The starting design was a 93-residue minibinder that lay against the FAD assembly factor SdhE from Gammaproteobacteria, touching it mainly through its third helix. All structures and changes in binding described here were predicted by computation, not measured.

Target sequence: MLSESEFKRIRWACRRGMLELDLMMVPYVEDRFATLSEEDQHRFVRLLECEDTELFKWFLGKDSPEDPEHALIVNDIISYAKSK

Starting binder sequence: SGRRARRIIRRIIRRLIRIRRRNRGASPRELAALFIASVRSDPSIPHNPFTLFIGLTILRLIERTGVDDEDTVFRKFSELVGDESFDYFDRQL

This is the structural model for those sequences.
Amino acid sequence: MLSESEFKRIRWACRRGMLELDLMMVPYVEDRFATLSEEDQHRFVRLLECEDTELFKWFLGKDSPEDPEHALIVNDIISYAKSK
Amino acid sequence: SGRRARRIIRRIIRRLIRIRRRNRGASPRELAALFIASVRSDPSIPHNPFTLFIGLTILRLIERTGVDDEDTVFRKFSELVGDESFDYFDRQL
């Protein structure tokens, strides 16, 4: 189980400064992240290491992550975003 | 192909152009907030994070280019994302 301090750190890290990305990332962290398996939570934390321009292109559909770990989480973020 | 997505995206473009015309001098962040609020009350545009992501992407394009014409904005957005992306958007919007 994630501690409150770990969750706060992740919420802070998902705010990238690009408004477009915040629209995708923040709802995911607030609403879906806590319900993920521990393994998927770790995948999300590693995804935060990627550059804003990479994330933008992946969400826009212009490019796909080469790393399958990134692809799993990117696709889950997109799926959550359209379902709301 | 991508017909529904193109229709929704044109609605978004028209909405953004109208908001910008009615709010001359507003900052990009203020225009973004106005767009988000307007979509919340309009059933013809999907209200979800992906739609808002697309909307803000288009707003940035409009702000950078200064274009105030729907067809020109749509063409520039199509160039940005590539025509193949509209099939993808059809699944997301």

Along binder helix 3, P49, F50, L52, F53, L56 and T57 covered a largely nonpolar target surface that included L19, L23, M24, P27, F56, F59 and A81, while binder R60 formed a salt bridge with target E20. From helices 4 and 5, binder V81, Y88 and F89 gathered around target L60, and binder L80 hydrogen-bonded through its backbone to target K62. Elsewhere, binder R29 rested on target L19, and binder N48 on target K82 and K84.

## Variant 1: R29Y+N48Y

The prediction for R29Y+N48Y was that binding deteriorated. In binder helix 2, Y29 only grazed target L19, where arginine had packed. In the loop before helix 3, Y48 kept target K82 but lost K84. These losses may have outweighed a new backbone hydrogen bond between binder F50 and target A81. The starting design remained the current lead.

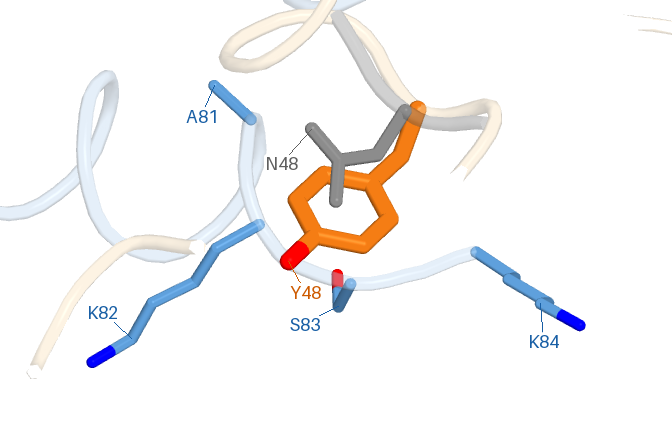
N48Y beside target A81, K82, S83 and K84, with the old side chain gray, the new one orange and target residues blue. Throughout, dashed lines are the polar contacts of just the one model drawn; the text goes by what most predictions agree on, which may be fewer bonds.

## Variant 2: P49H+Y88F

Compared with the current lead, P49H+Y88F produced tighter predicted binding. At the start of helix 3, H49 retained proline's contacts with target P27, A81 and K84 and added a backbone hydrogen bond with A81. In helix 5, F88 gave up tyrosine's hydrogen bond to the backbone of target F59 but reached target I78, as did binder F50. Either replacement could have helped, and both were carried forward.

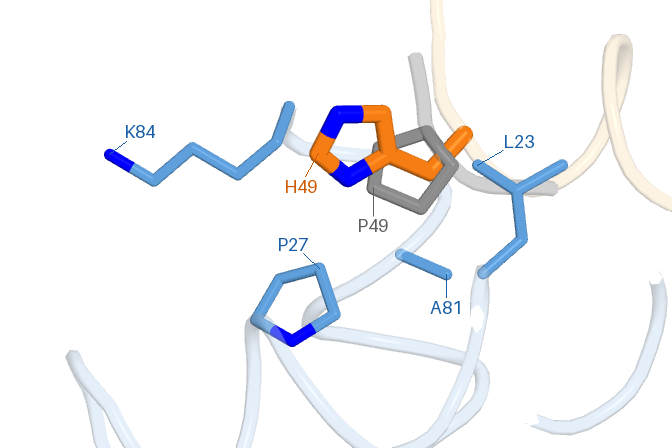
P49H with target L23, P27, A81 and K84.

## Variant 3: R60E+F88A

What R60E+F88A produced was far weaker predicted binding. Binder E60 put a negative charge beside target E20, where there had been a salt bridge. Binder A88 lost the ring's packing against target L60, G61 and I78, and neighboring binder F89 also left target L60. Repulsion and lost packing were both plausible causes, and the pair was discarded.

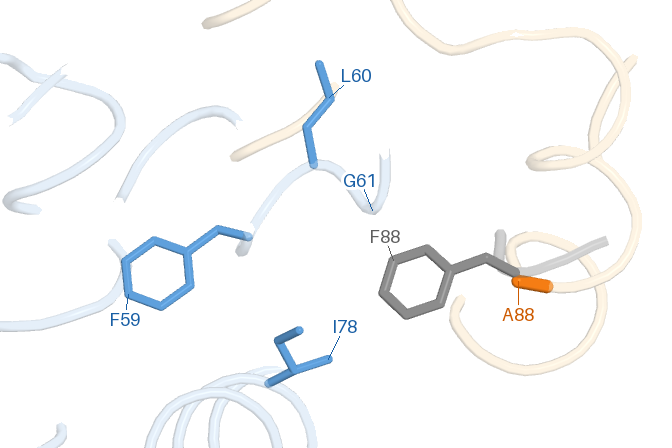
F88A with target F59, L60, G61 and I78.

## Variant 4: H49N+T57A

Applied to the current lead, H49N+T57A was predicted to be roughly neutral. Binder N49 exchanged target P27 and K84 for L23 while preserving the backbone bond with A81. Farther along helix 3, A57 touched target F56 as threonine had, suggesting that the hydroxyl was dispensable. The lead was unchanged.

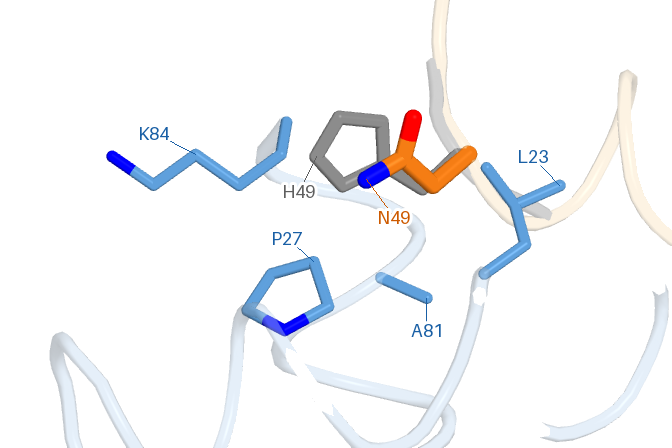
H49N with target L23, P27, A81 and K84.

## Variant 5: R60Y+Q92I

For R60Y+Q92I, computed binding held about steady. Binder Y60 traded the salt bridge for packing against target L19 and E20, while I92 in helix 5 kept glutamine's contacts with target I78 and K82. Binder S85 gained a hydrogen bond to the target backbone, but binder F50 and L52 lost some packing. Gains and losses may have cancelled, and neither replacement was kept.

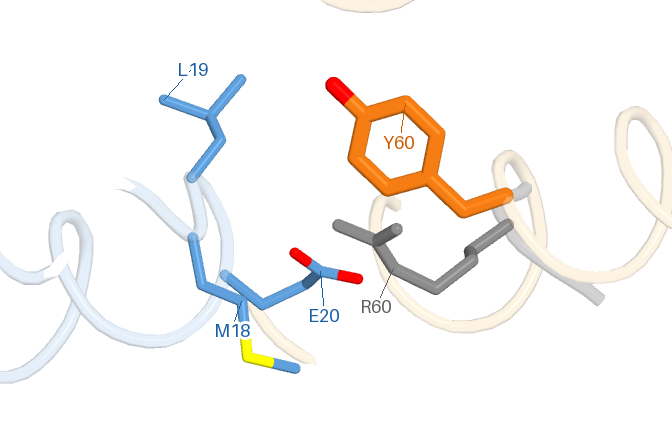
R60Y with target M18, L19 and E20.

## Variant 6: H49P

Relative to the current lead, the reversion H49P gave looser predicted binding. Proline still touched target P27, A81 and K84, but the backbone bond with A81 disappeared, as did the contact between binder F50 and target I78. Proline has no amide hydrogen to donate, which probably explains the difference. This single replacement showed that H49 made a contribution of its own, and histidine stayed.

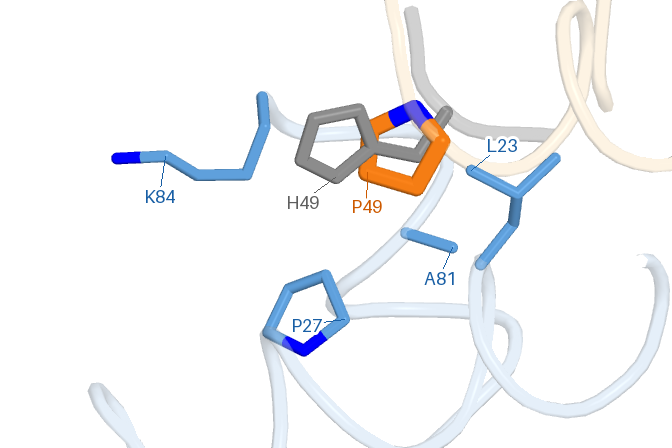
H49P with target L23, P27, A81 and K84.

## Variant 7: T57Y+V81W

T57Y+V81W led to much weaker predicted binding. Binder T57 had rested against target F56, and binder V81 against target L60. With large aromatic rings at both positions, the binder could not be placed reliably on the target. Crowding was a possible cause, but there were no trustworthy contacts to confirm it. Both replacements were dropped.

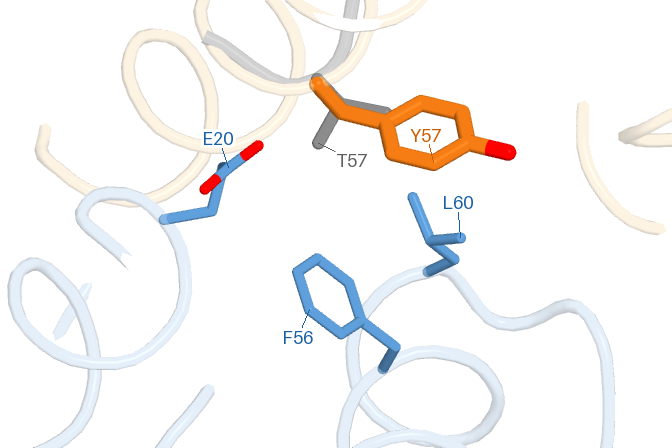
T57Y with target E20, F56 and L60.

## Variant 8: F89Y

Introduced into the current lead, F89Y was predicted to favor binding. The ring in helix 5 still lay against target L60, and its new hydroxyl formed a hydrogen bond to that residue's backbone. Tyrosine apparently suited the site because it added a polar interaction without sacrificing the nonpolar one. F89Y was carried forward.

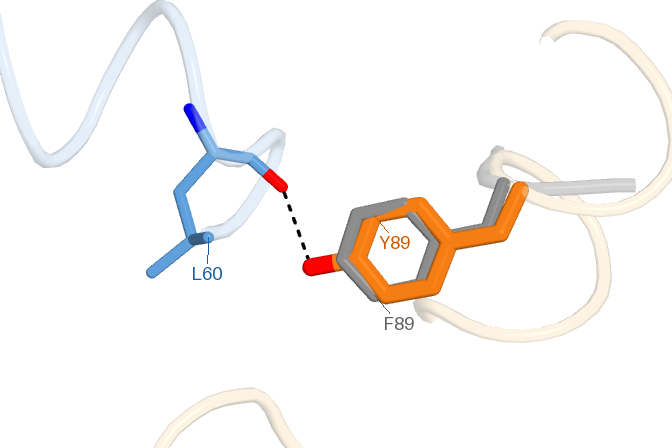
F89Y with target L60.

## Variant 9: T57A+L80F

With T57A+L80F, predicted binding improved. In helix 4, F80 retained the backbone hydrogen bond to target K62 and added packing against target F56, L60 and K62. Binder A57 stayed on target F56, while binder L52 slipped from target L23. The broader reach of the ring was the likelier explanation, although L80F was not tested alone. Both replacements entered the current lead.

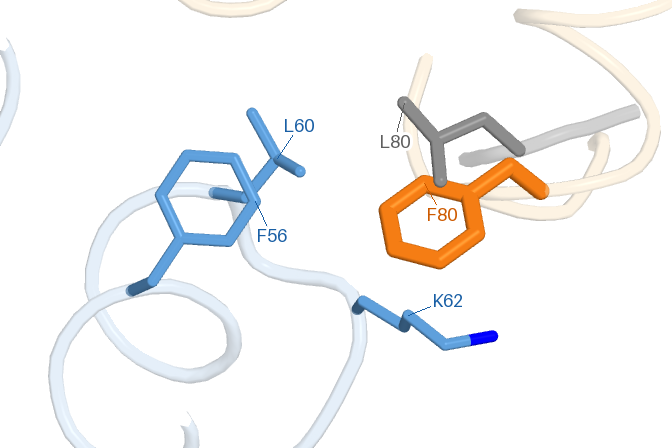
L80F with target F56, L60 and K62.

## Variant 10: F50L+F77M

Against the new lead, F50L+F77M produced far looser predicted binding. Binder L50 kept target M24, A81 and K82 but lost I78 and the backbone bond with A81. In helix 4, M77 made no lasting contact where phenylalanine had touched target L60. The loss of either ring could have been responsible, and both phenylalanines were retained.

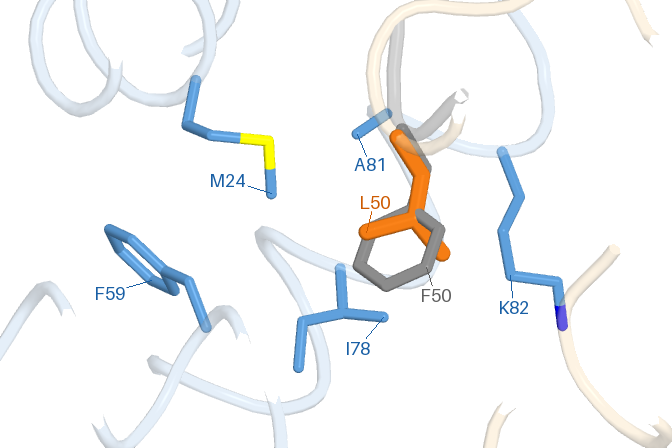
F50L with target M24, F59, I78, A81 and K82.

## Variant 11: P28Y+H49N

What P28Y+H49N yielded was essentially unaltered binding in the model. Binder P28 in helix 2 had made no stable contact, whereas Y28 lay against target L19 and hydrogen-bonded to E20. Its neighbor R29 lost target L19, perhaps offsetting that gain. Binder N49 again swapped target P27 and K84 for L23. The pair was not adopted.

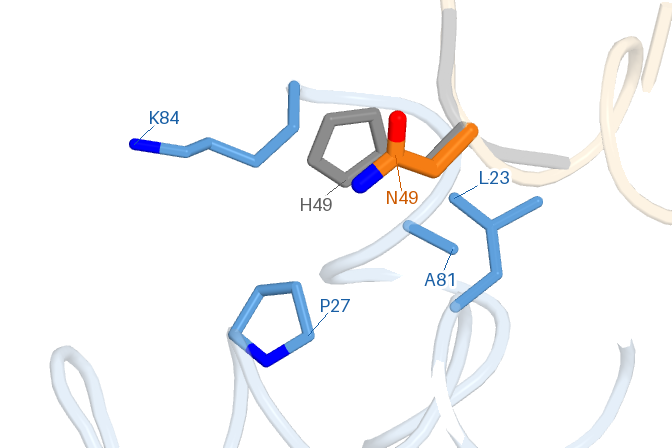
H49N with target L23, P27, A81 and K84.

## Variant 12: H49N

On its own, H49N was predicted to be about neutral. Asparagine touched target L23 in place of P27 and K84 and kept its backbone bond with A81, although binder F50 lost its own bond there. Together with the proline reversion, this suggested that a free backbone amide at binder position 49 mattered more than the histidine ring. The lead kept H49.

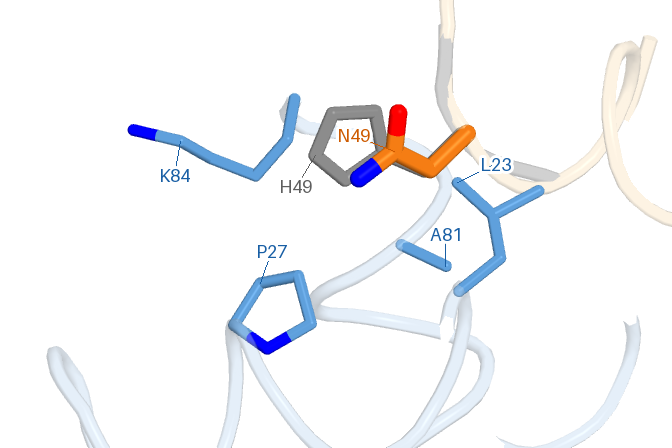
H49N with target L23, P27, A81 and K84.

## Variant 13: F77W+Q92N

For F77W+Q92N, modelled binding stayed about level. Binder W77 preserved the aromatic contact with target L60, and N92 moved from target I78 to a hydrogen bond with K82. Binder S85 gained a bond to the backbone of target G61, while binder R29 and V81 lost their packing. A larger ring seemed tolerable at position 77, but the lead did not change.

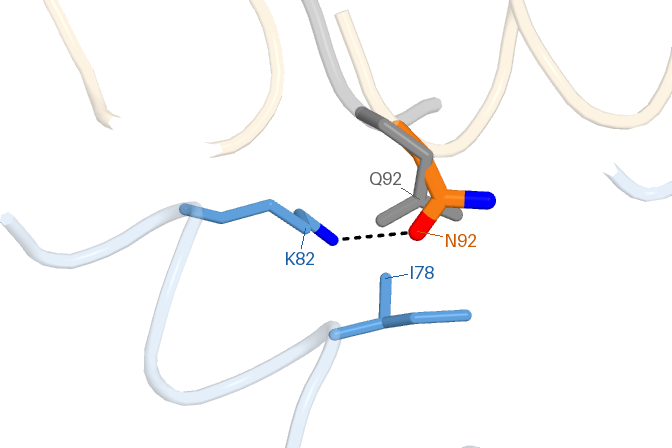
Q92N with target I78 and K82.

## Variant 14: N48K

Compared with the current lead, N48K gave looser predicted binding. Lysine exchanged packing against target K82 for a backbone bond with K84. Binder H47 and L52 gained contacts, but binder H49 lost its bond with target A81, F50 lost target I78, and R29 lost target L19. The altered loop may have unsettled the start of helix 3, and N48 was retained.

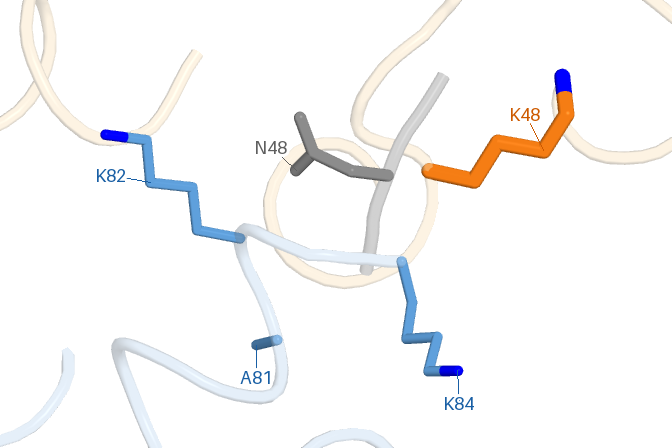
N48K with target A81, K82 and K84.

## Variant 15: N48M+R60L

N48M+R60L resulted in far weaker predicted binding. Binder M48 behaved much as lysine had, bonding to the backbone of target K84 while binder H49 lost its bond with target A81. Leucine at binder position 60 gave up the salt bridge to target E20 and the contact with M18, only brushing E20 and F56. Both changes plausibly contributed, and neither was kept.

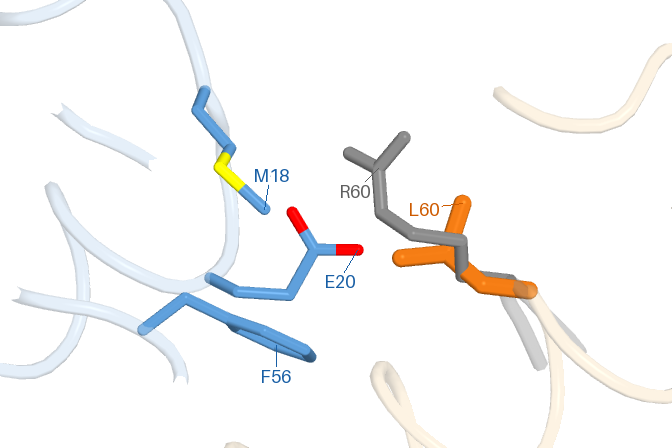
R60L with target M18, E20 and F56.

## Variant 16: F53E+R91Q

Applied to the current lead, F53E+R91Q was predicted to disfavor binding strongly. Binder F53 had spanned target E20, M24, F56, F59 and L60, but glutamate reached only E20 and M24. In helix 5, Q91 preserved arginine's backbone bond to target K82. Exchanging a central ring for a negative charge was probably the main cost, though it was not isolated. The pair was rejected.

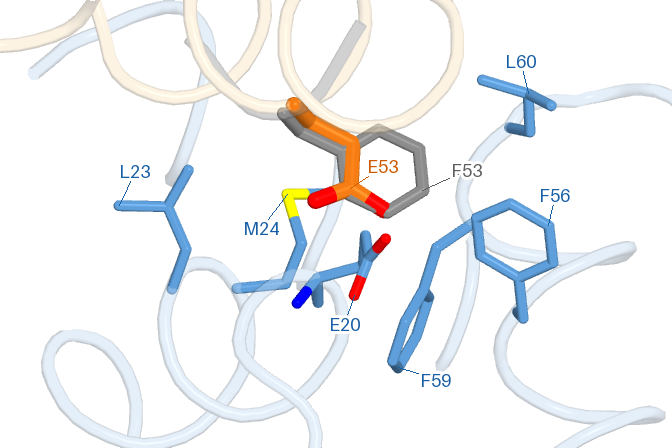
F53E with target E20, L23, M24, F56, F59 and L60.

## Variant 17: S41D

The prediction for S41D was that binding held roughly steady. Neither serine nor aspartate at this position in binder helix 2 made a persistent contact with the target, so the added charge presumably had little to act on. It was not carried forward.

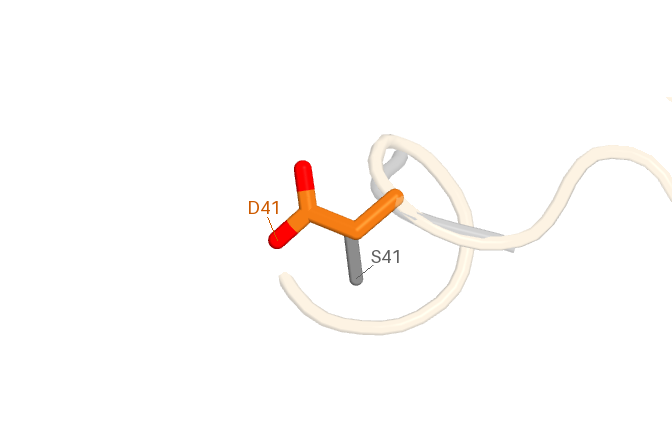
S41D, with no target residue near enough to be drawn.

## Variant 18: F77I

Set against the current lead, F77I produced looser predicted binding. Isoleucine lost the contact with target L60, and binder F80 no longer reached target F56. Methionine had also lost L60, whereas tryptophan had kept it. An aromatic ring at binder position 77 may therefore both cover the target and support F80. F77 stayed.

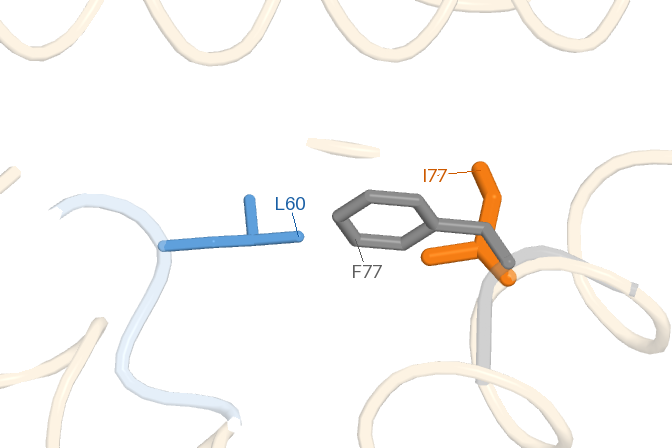
F77I with target L60.

## Variant 19: L52F+R91K

What L52F+R91K produced was nearly unchanged predicted binding. In helix 3, F52 settled against target L23, which leucine had only skimmed, yet the added contact brought no evident benefit. Binder K91 kept the bond to target K82, as expected for an interaction made through the binder's backbone. Neither replacement was adopted.

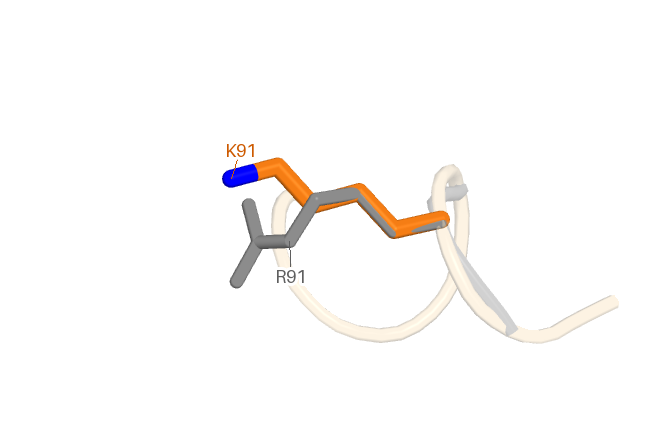
R91K, with no target residue near enough to be drawn.

## The final design and the target's preferences

The best design was variant 9, which carried P49H+T57A+L80F+Y88F+F89Y relative to the start. It was predicted to bind far better than the starting design, and its interface was modelled with confidence.

Final binder sequence: SGRRARRIIRRIIRRLIRIRRRNRGASPRELAALFIASVRSDPSIPHNHFTLFIGLAILRLIERTGVDDEDTVFRKFSEFVGDESFDFYDRQL

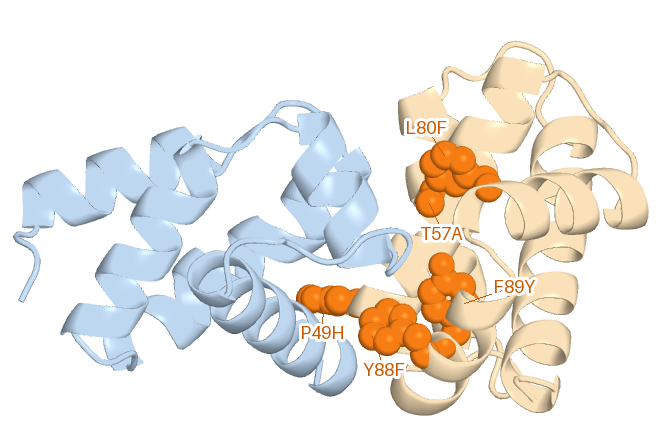
The final complex, with the target pale blue, the binder pale orange and side chains that differ from the start as orange spheres.

The predictions favored aromatic coverage of the target's nonpolar surface. In helix 3, binder F50 covered target M24, I78 and A81, and binder F53 reached target F56, F59 and L60. Binder F77, F80 and Y89 surrounded target L60, while binder F88 met target G61 and I78.

The favored polar features were a tyrosine hydroxyl at binder position 89 for the backbone of target L60, and a backbone amide at position 49, from histidine or asparagine, for target A81. Asparagine remained the preferred residue at binder position 48. Arginine at binder position 60 complemented target E20, although tyrosine was tolerated there in one pair.

The predictions argued against proline at binder position 49, lysine at 48 and isoleucine at 77, each tested alone. With less certainty, because the replacements came in pairs, they also argued against removing the rings at 50, 53 or 88, placing glutamate or leucine at 60, and putting bulky rings at both 57 and 81.